# Editing a minibinder against a YugN-like family protein

The target is a YugN-like family protein from *Cohnella*.

Target sequence: MLLDNTGLNGMRSDLGHLDESGDKLGFVRWQWEYRRATYDLKLHDRTNGQDYFLRITTRAIEGKLENPDAILEVEAVYIGRATFPHGLDYESPIPQPILNAATQRTQDLKKLLS

Starting binder sequence: GFRELLESEGKEEEFIEFAEGMADHFFDWLEDEGLEFTEENIEAYFSFYPDPDSKQAKKFKSALRKFLNQ

This is the structural model for those sequences.
């Protein structure tokens, strides 16, 4: 599920500040290319026993991701159901409590980056 | 260890630094999920990749497989 009204898309931050801000909120950075990374937050639904990931995709527009002074830009925000061992399912419905938690965390991150 | 494997294969320092960070993330994920280091779990890890067919992803995955088989 794409979350396209969070206000995060296009925001820019240096890597050091984004890492610190994300870490405060429980996000873990996953770098899969030299210039691209995701900030992932695991959200557990106690009612259905499923795990969901709030995923914020980013791209380095200046510098390299091993340098805390690199400048990252948020590209998109997704939420998907964890399907071990098959990755994220972006098509399954998202429980309202999970969507509410994801919305709150994206707004908290937006405040920290502002 | 993993760095020594990459050095023995003549990998450039930029790739070695990237791959060490990826390996740290991978092994932390195994530990957090209670998973063993296996081919099946390498595949599971890469199923979360936004672009698993990228050049860097393929090189890292190949290196992990070699490390598993040592």
């Amino acid at each position: 599920m794409l979350l396209d009204n969070t206000g995060l898309n296009g925001m820019r931050s240096d890597l050091g500040h984004l890492d610190e801000s994300g870490d405060k909120l429980g996000f873990v950075r996953w770098q899969w290319e030299y210039r691209r990374a995701t900030y992932d937050l695991k959200l557990h639904d106690r009612t259905n026993g499923q795990d969901y990931f709030l995923r914020i995709t980013t791209r380095a527009i200046e510098g390299k991701l091993e340098n805390p002074d690199a400048i990252l830009e948020v590209e998109a925000v997704y939420i998907g159901r964890a399907t071990f061992p098959h990755g994220l399912d972006y098509e399954s419905p998202i429980p309202q409590p999970i969507l509410n938690a994801a919305t709150q965390r994206t707004q908290d991150l937006k405040k920290l980056l502002s | 260890g993993f760095r020594e494997l990459l050095e023995s294969e003549g990998k450039e320092e930029e790739f070695i630094e990237f791959a060490e960070g990826m390996a740290d993330h991978f092994f932390d994920w195994l530990e957090d999920e209670g998973l063993e280091f296996t081919e099946e779990n390498i595949e599971a890890y890469f199923s979360f990749y936004p672009d698993p067919d990228s050049k860097q992803a393929k090189k890292f995955k190949s290196a992990l497989r070699k490390f598993l088989n040592q």

All structures, and all gains or losses in binding, are computed rather than measured.

## Trial 1: E14V + H25W

Both edits fall in the binder's helix 2, where E14 rests against target Y34 and forms a salt bridge with target K64, and H25 lies against target W30. If E14V + H25W is engineered into this binder, the target is predicted to find it a looser partner. No reliable bound arrangement emerges, so neither edit can be singled out. The starting binder remains the parent sequence, on which further edits are made.

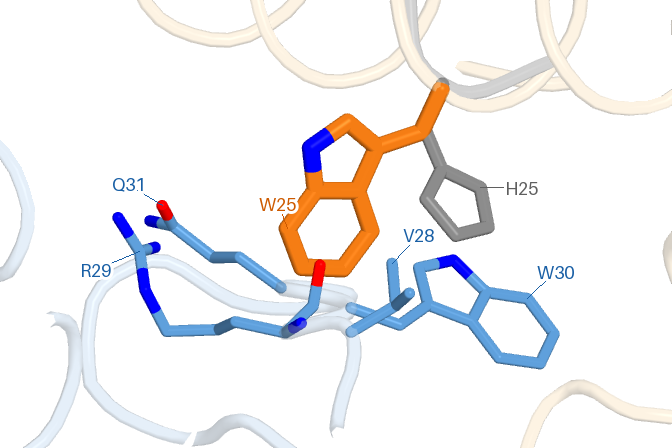
H25W overlaid on the parent pose, with the old side chain gray, the new one orange, and target V28, R29, W30 and Q31 blue. Here and below, any dashes link polar atoms that lie close in one sampled model; the text counts only contacts that most of the models share.

## Trial 2: A44L + Q56I

Binder A44, in helix 3, touches target F84, while Q56, in helix 4, touches target Y34. The A44L + Q56I variant is assessed here, and its predicted binding is weaker than that of the parent sequence. Its placement on the target is uncertain. Hydrophobic side chains often suit aromatic neighbors, but one or both of these may have the wrong shape.

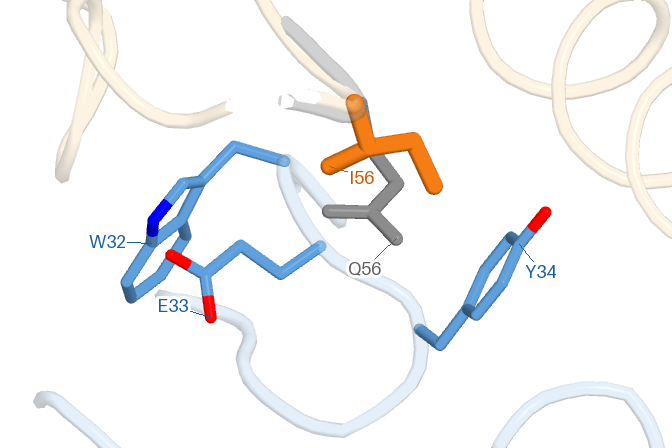
Q56I overlaid on the parent pose, beside target W32, E33 and Y34.

## Trial 3: H25N

H25N replaces the binder's imidazole ring beside target W30 with a small amide. Carrying this edit, the binder underperforms the parent sequence in modelled binding. The new contacts cannot be assigned, but histidine plausibly offers the indole a flat surface that asparagine cannot match.

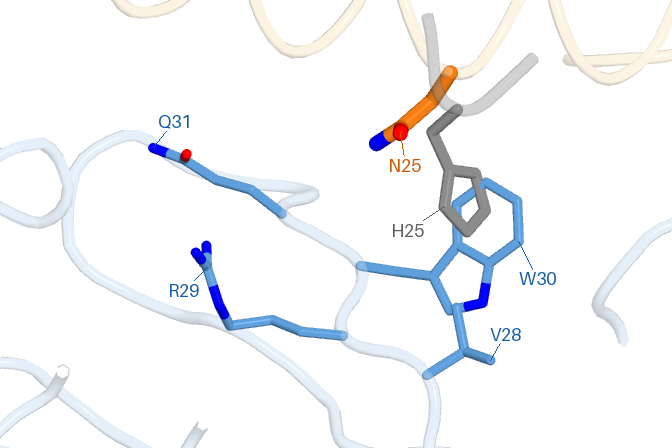
H25N with target V28, R29, W30 and Q31.

## Trial 4: E14R

E14R reverses the charge of the binder residue that touches target Y34 and pairs with target K64. Following this edit, predicted binding is enhanced. R14 keeps the Y34 contact, lies along K64 and forms a salt bridge with target E66. The new pairing and packing probably outweigh repulsion from the lysine. E14R joins the parent sequence.

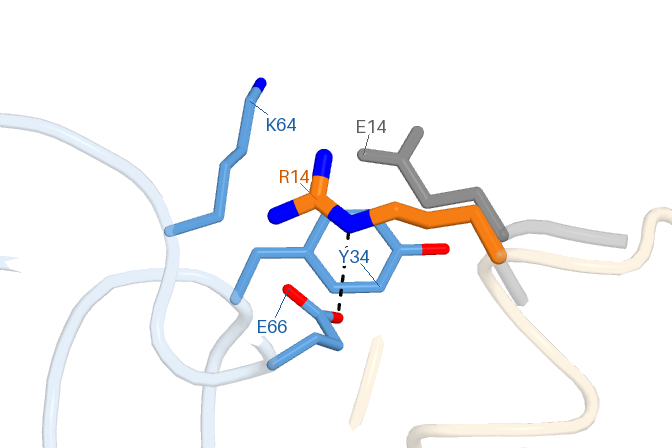
E14R with target Y34, K64 and E66.

## Trial 5: H25W + F48T

Binder H25 adjoins target W30. F48, in helix 3, nestles among target W30, A82, G87 and L88, and its backbone hydrogen-bonds to target R55. Should the binder carry H25W + F48T, its affinity is expected to fall sharply. No dependable pose is found. Threonine probably cannot fill the space the phenyl ring leaves, although H25W may also contribute.

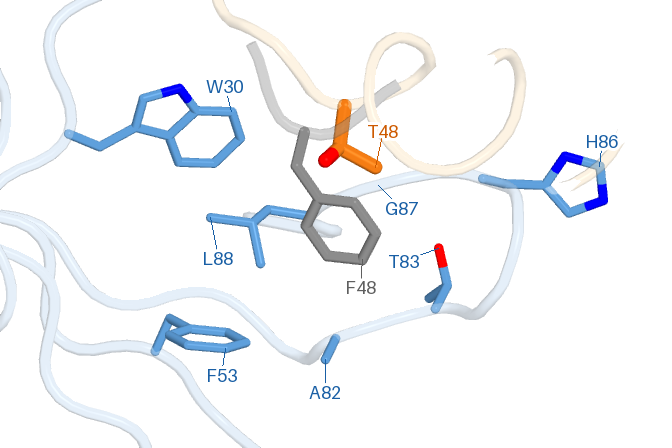
F48T overlaid on the parent pose, among target W30, F53, A82, G87 and L88.

## Trial 6: W29I + S54Y

Binder W29, in helix 2, leans on target F84. The binder's loop residue S54 touches target E33 and hydrogen-bonds to the backbone of target W32. If W29I + S54Y is introduced, the target is predicted to find the binder a far looser partner. The bound geometry is unresolved. Lost aromatic packing and a bulky ring in place of a compact hydrogen-bonding group are both possible causes.

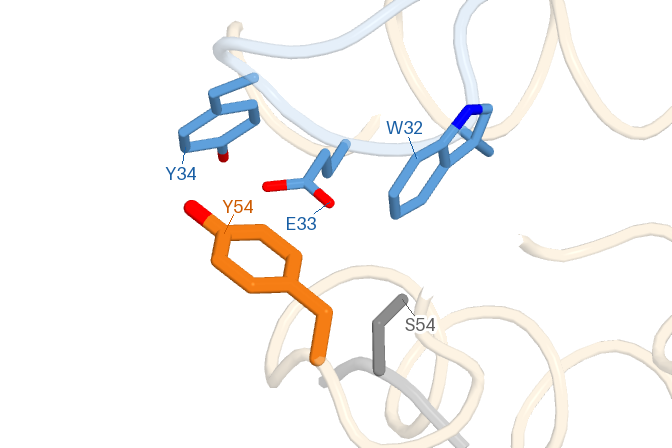
S54Y with target W32, E33 and Y34.

## Trial 7: G21R + D51A

Binder G21, in helix 2, has no consistent target contact, while loop residue D51 sits near the like charge of target E33. Here it is G21R + D51A that is assessed, and its computed binding is stronger than that of the parent sequence.

A51 settles against target W30 and W32, whereas R21 only grazes target Q31 and E66. Binder F48 gains contact with target F84 and P85, although Y45 loses its packing against target W30, and S47 its hydrogen bonds to the backbone of target P85 and G87. Trading a repelled carboxylate for a methyl group beside two indoles is a likely benefit, but neither edit is tested alone. Both are carried forward.

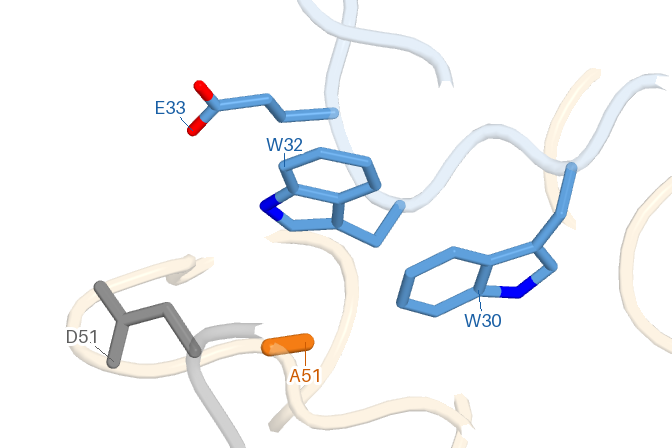
D51A with target W30, W32 and E33.

## Trial 8: F18L

Binder F18, in helix 2, spans target Q31, W32, E33 and Y34. Carrying F18L, the binder falls far short of the parent sequence in predicted binding. L18 reaches only Q31 and Y34. Binder H25, Y45 and S47 gain contacts, but F48 leaves target F84 and P85, and Q56 leaves target Y34. In this sequence context, the smaller side chain seems to unsettle the wider interface.

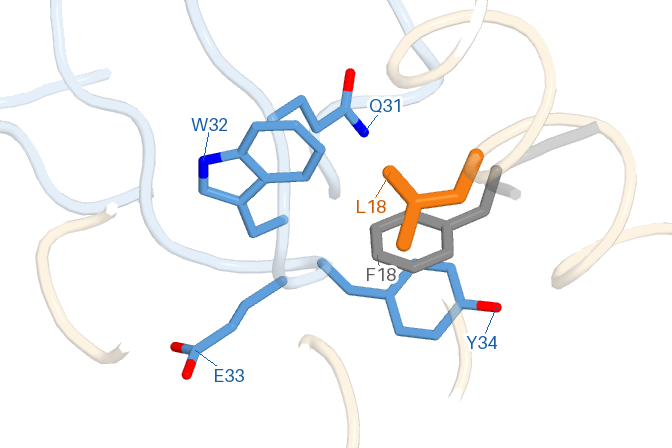
F18L with target Q31, W32, E33 and Y34.

## Trial 9: E17K + A44V + S47A

Binder E17, in helix 2, has no persistent partner. In helix 3, A44 meets target F84 and P85, and S47 meets target H86. Following E17K + A44V + S47A, computed binding is greatly reduced. With three simultaneous edits and no trustworthy pose, the cause cannot be located.

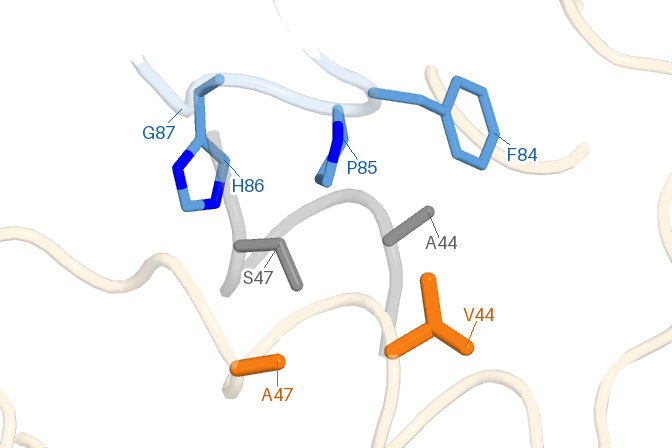
S47A and A44V with target F84, P85, H86 and G87.

## Trial 10: L35Y + S47E

The binder's loop residue L35 contacts target F84, and S47 contacts target H86. Should the binder carry L35Y + S47E, its predicted affinity will drop steeply. Y35 lies against H86 instead of F84, and E47 merely brushes target P85, H86 and G87. Despite gains elsewhere, binder F48 also loses F84, A44 loses P85, and Y45 loses a hydrogen bond to target W30. The added bulk or charge may fit poorly against this largely nonpolar patch.

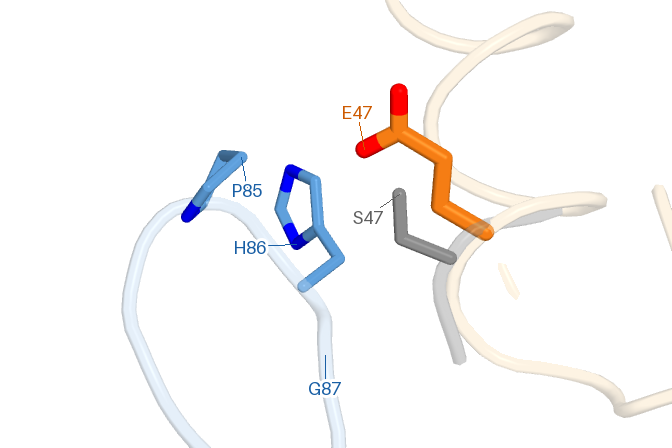
S47E with target P85, H86 and G87.

## Trial 11: R14E + S47G + Y49F

Binder R14 touches target Y34, K64 and E66, S47 touches target H86, and loop residue Y49 touches target W30. If R14E + S47G + Y49F is built in, the binder is expected to become a much looser partner. E14 retains only Y34, G47 scarcely reaches the target, and F49 stays against W30. Losing the salt bridge to E66 probably hurts, consistent with trial 4, and glycine may also destabilize helix 3.

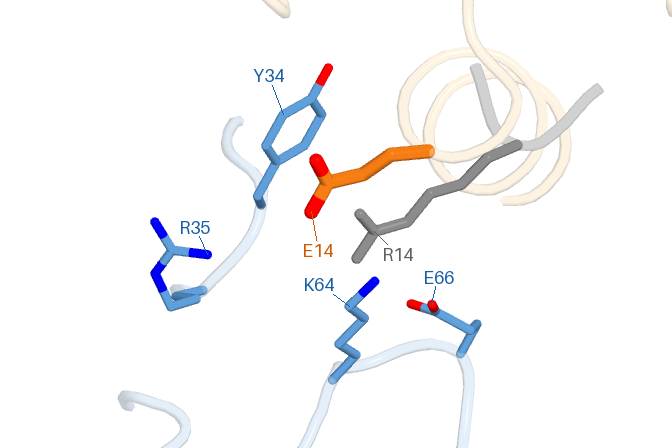
R14E with target Y34, R35, K64 and E66.

## Trial 12: R14E + S47A + Q56A

Binder R14 pairs with target E66, while S47 and Q56 rest on target H86 and Y34, respectively. The variant assessed is R14E + S47A + Q56A, and its modelled binding is far weaker than that of the parent sequence. It cannot be placed reliably. Undoing E14R while shortening another neighbor of Y34 may weaken that side of the interface.

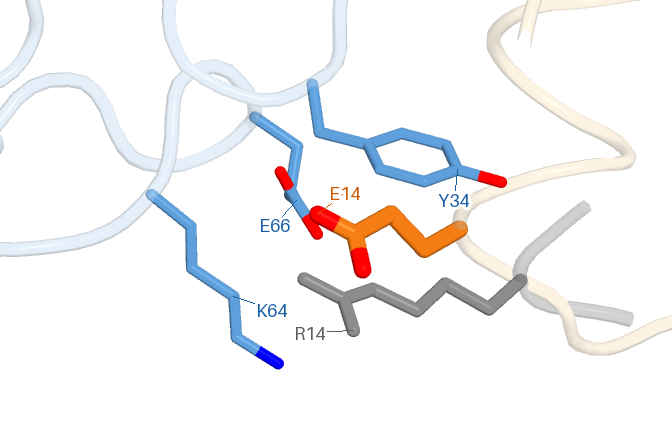
R14E with target Y34, K64 and E66.

## Trial 13: R21E + H25E + A51F

Binder R21 skims target Q31 and E66, H25 contacts target W30, and A51 contacts target W30 and W32. The binder carrying R21E + H25E + A51F greatly underperforms the parent sequence in predicted binding. No convincing complex results. The glutamates may suit neither acidic E66 nor aromatic W30, and phenylalanine may crowd the tryptophans.

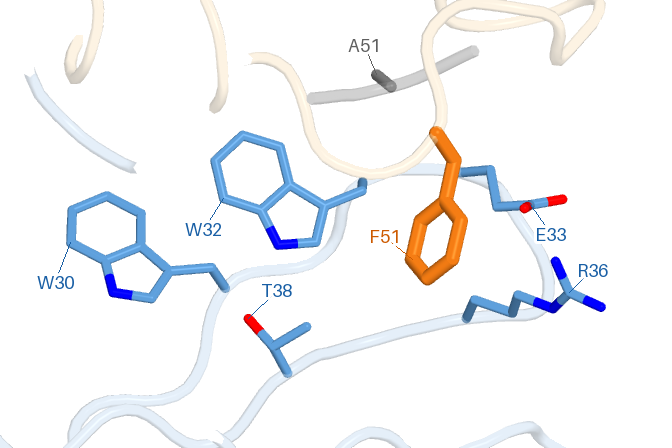
A51F with target W30, W32, E33, R36 and T38.

## Trial 14: E17K

E17K alone reverses a charge on the binder's helix 2, at a position without lasting target contact. Following this edit, predicted binding is sharply reduced. The pose is uncertain, and the contacts do not explain the loss. E17K could therefore account for trial 9, leaving the effects of A44V and S47A open.

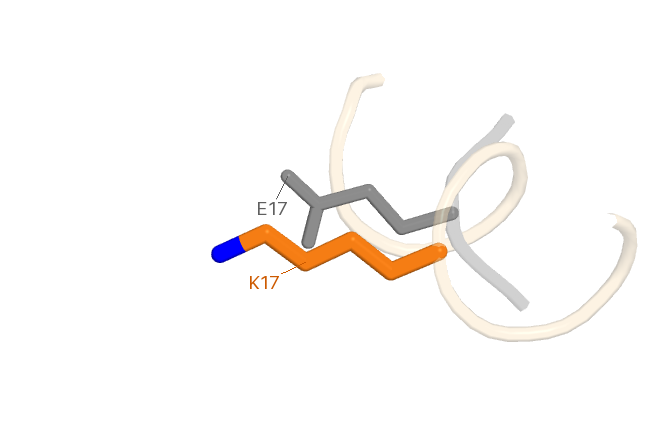
E17K, with no target residue close enough to be drawn.

## Trial 15: H25V

H25V puts a branched aliphatic side chain where the binder's histidine meets target W30. Should the binder carry it, its affinity is expected to fall. V25 touches target W30 and H86, but the binder shifts. Although new contacts form, binder E33 loses its salt bridge to target K42, and binder L35 and A44 leave target F84. Together with H25N, this suggests that histidine helps set the binder's position.

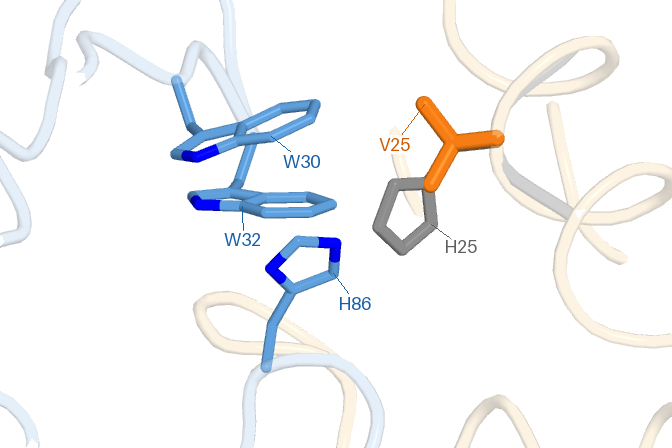
H25V with target W30, W32 and H86, the old binder overlaid on the new pose.

## Trial 16: F18L + E33D + S47A

Binder F18 covers target Q31 through Y34, binder E33 in helix 2 pairs with target K42, and S47 touches target H86. If F18L + E33D + S47A is engineered in, the target is predicted to find the binder a tighter partner.

This time L18 keeps all of phenylalanine's partners. A47 stays against H86, and D33 only just reaches K42. Alanine favors helices and might steady helix 3, but the contacts do not explain the gain. The contrast with trial 8 suggests that leucine's effect depends on one or both accompanying edits. All three enter the parent sequence.

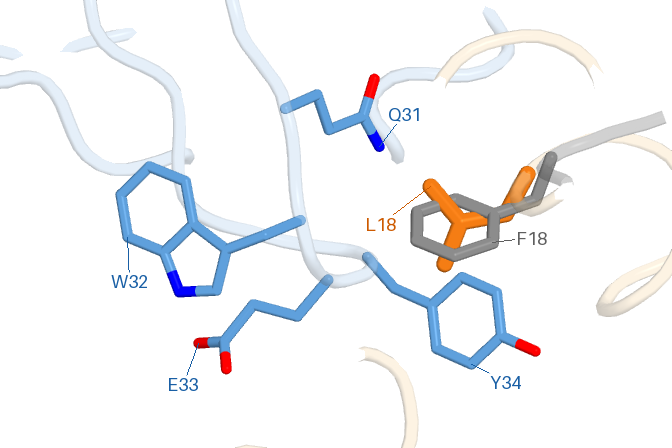
F18L beside target Q31, W32, E33 and Y34.

## Trial 17: P52D

Binder P52 lies in a loop and makes no sustained target contact. It is the P52D variant that is assessed, and its predicted binding is stronger than that of the parent sequence. D52 also lacks a steady partner, but binder Y45 and F46 now press against target W32, and the backbone of Y49 hydrogen-bonds to it. Meanwhile, binder L18 loses W32, and R14 no longer packs against target K64. Removing proline's constraint may let the loop and its neighbors settle around the indole. The edit is kept.

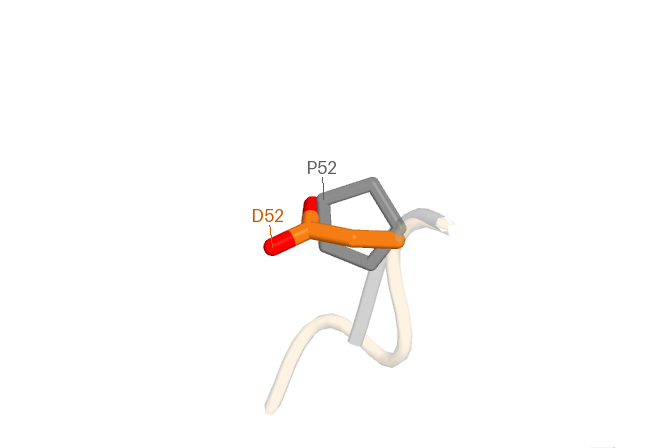
P52D, with no target residue close enough to be drawn.

## E14R + F18L + G21R + E33D + S47A + D51A + P52D

The best design combines these edits. It has a confidently modelled interface and is predicted to bind far better than the starting binder.

Final sequence: GFRELLESEGKEERFIELAERMADHFFDWLEDDGLEFTEENIEAYFAFYPADDSKQAKKFKSALRKFLNQ

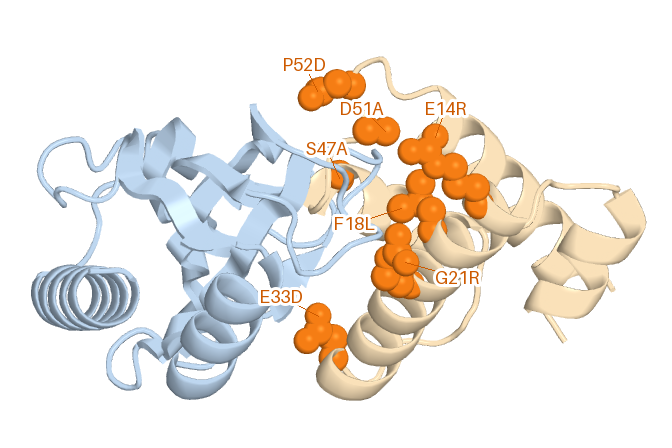
The final complex, with the target pale blue, the binder pale orange and the side chains that differ from the start as orange spheres.

## What the predictions favor

The predictions favor a binder that encloses target W30 and W32. Binder M22, H25 and Y49 cover W30, while M22, Y45, F46, A57 and F60 surround W32, supported by hydrogen bonds from the binder's loop. Histidine is preferred at binder position 25 over asparagine or valine. In the loop, aspartate is favored over proline at 52, and a small, neutral residue appears to suit 51, although alanine is tested there only alongside G21R.

A second patch, target A82 through L88, receives the ring of binder F48, flanked by hydrophobic W29 and L35 and small A44 and A47. Among charged contacts, arginine at binder position 14 reaches target E66 while touching target Y34, and an acidic residue at binder position 33 pairs with target K42. Binder L18 and Q56 complete the packing around Y34.

The predictions argue against lysine at binder position 17, glutamate at 14, and F18L without its companion edits. Shrinking binder F48 or W29, replacing Q56, or placing larger residues at 35, 44, 47, 51 or 54 also looks unfavorable, though that evidence comes only from combined edits.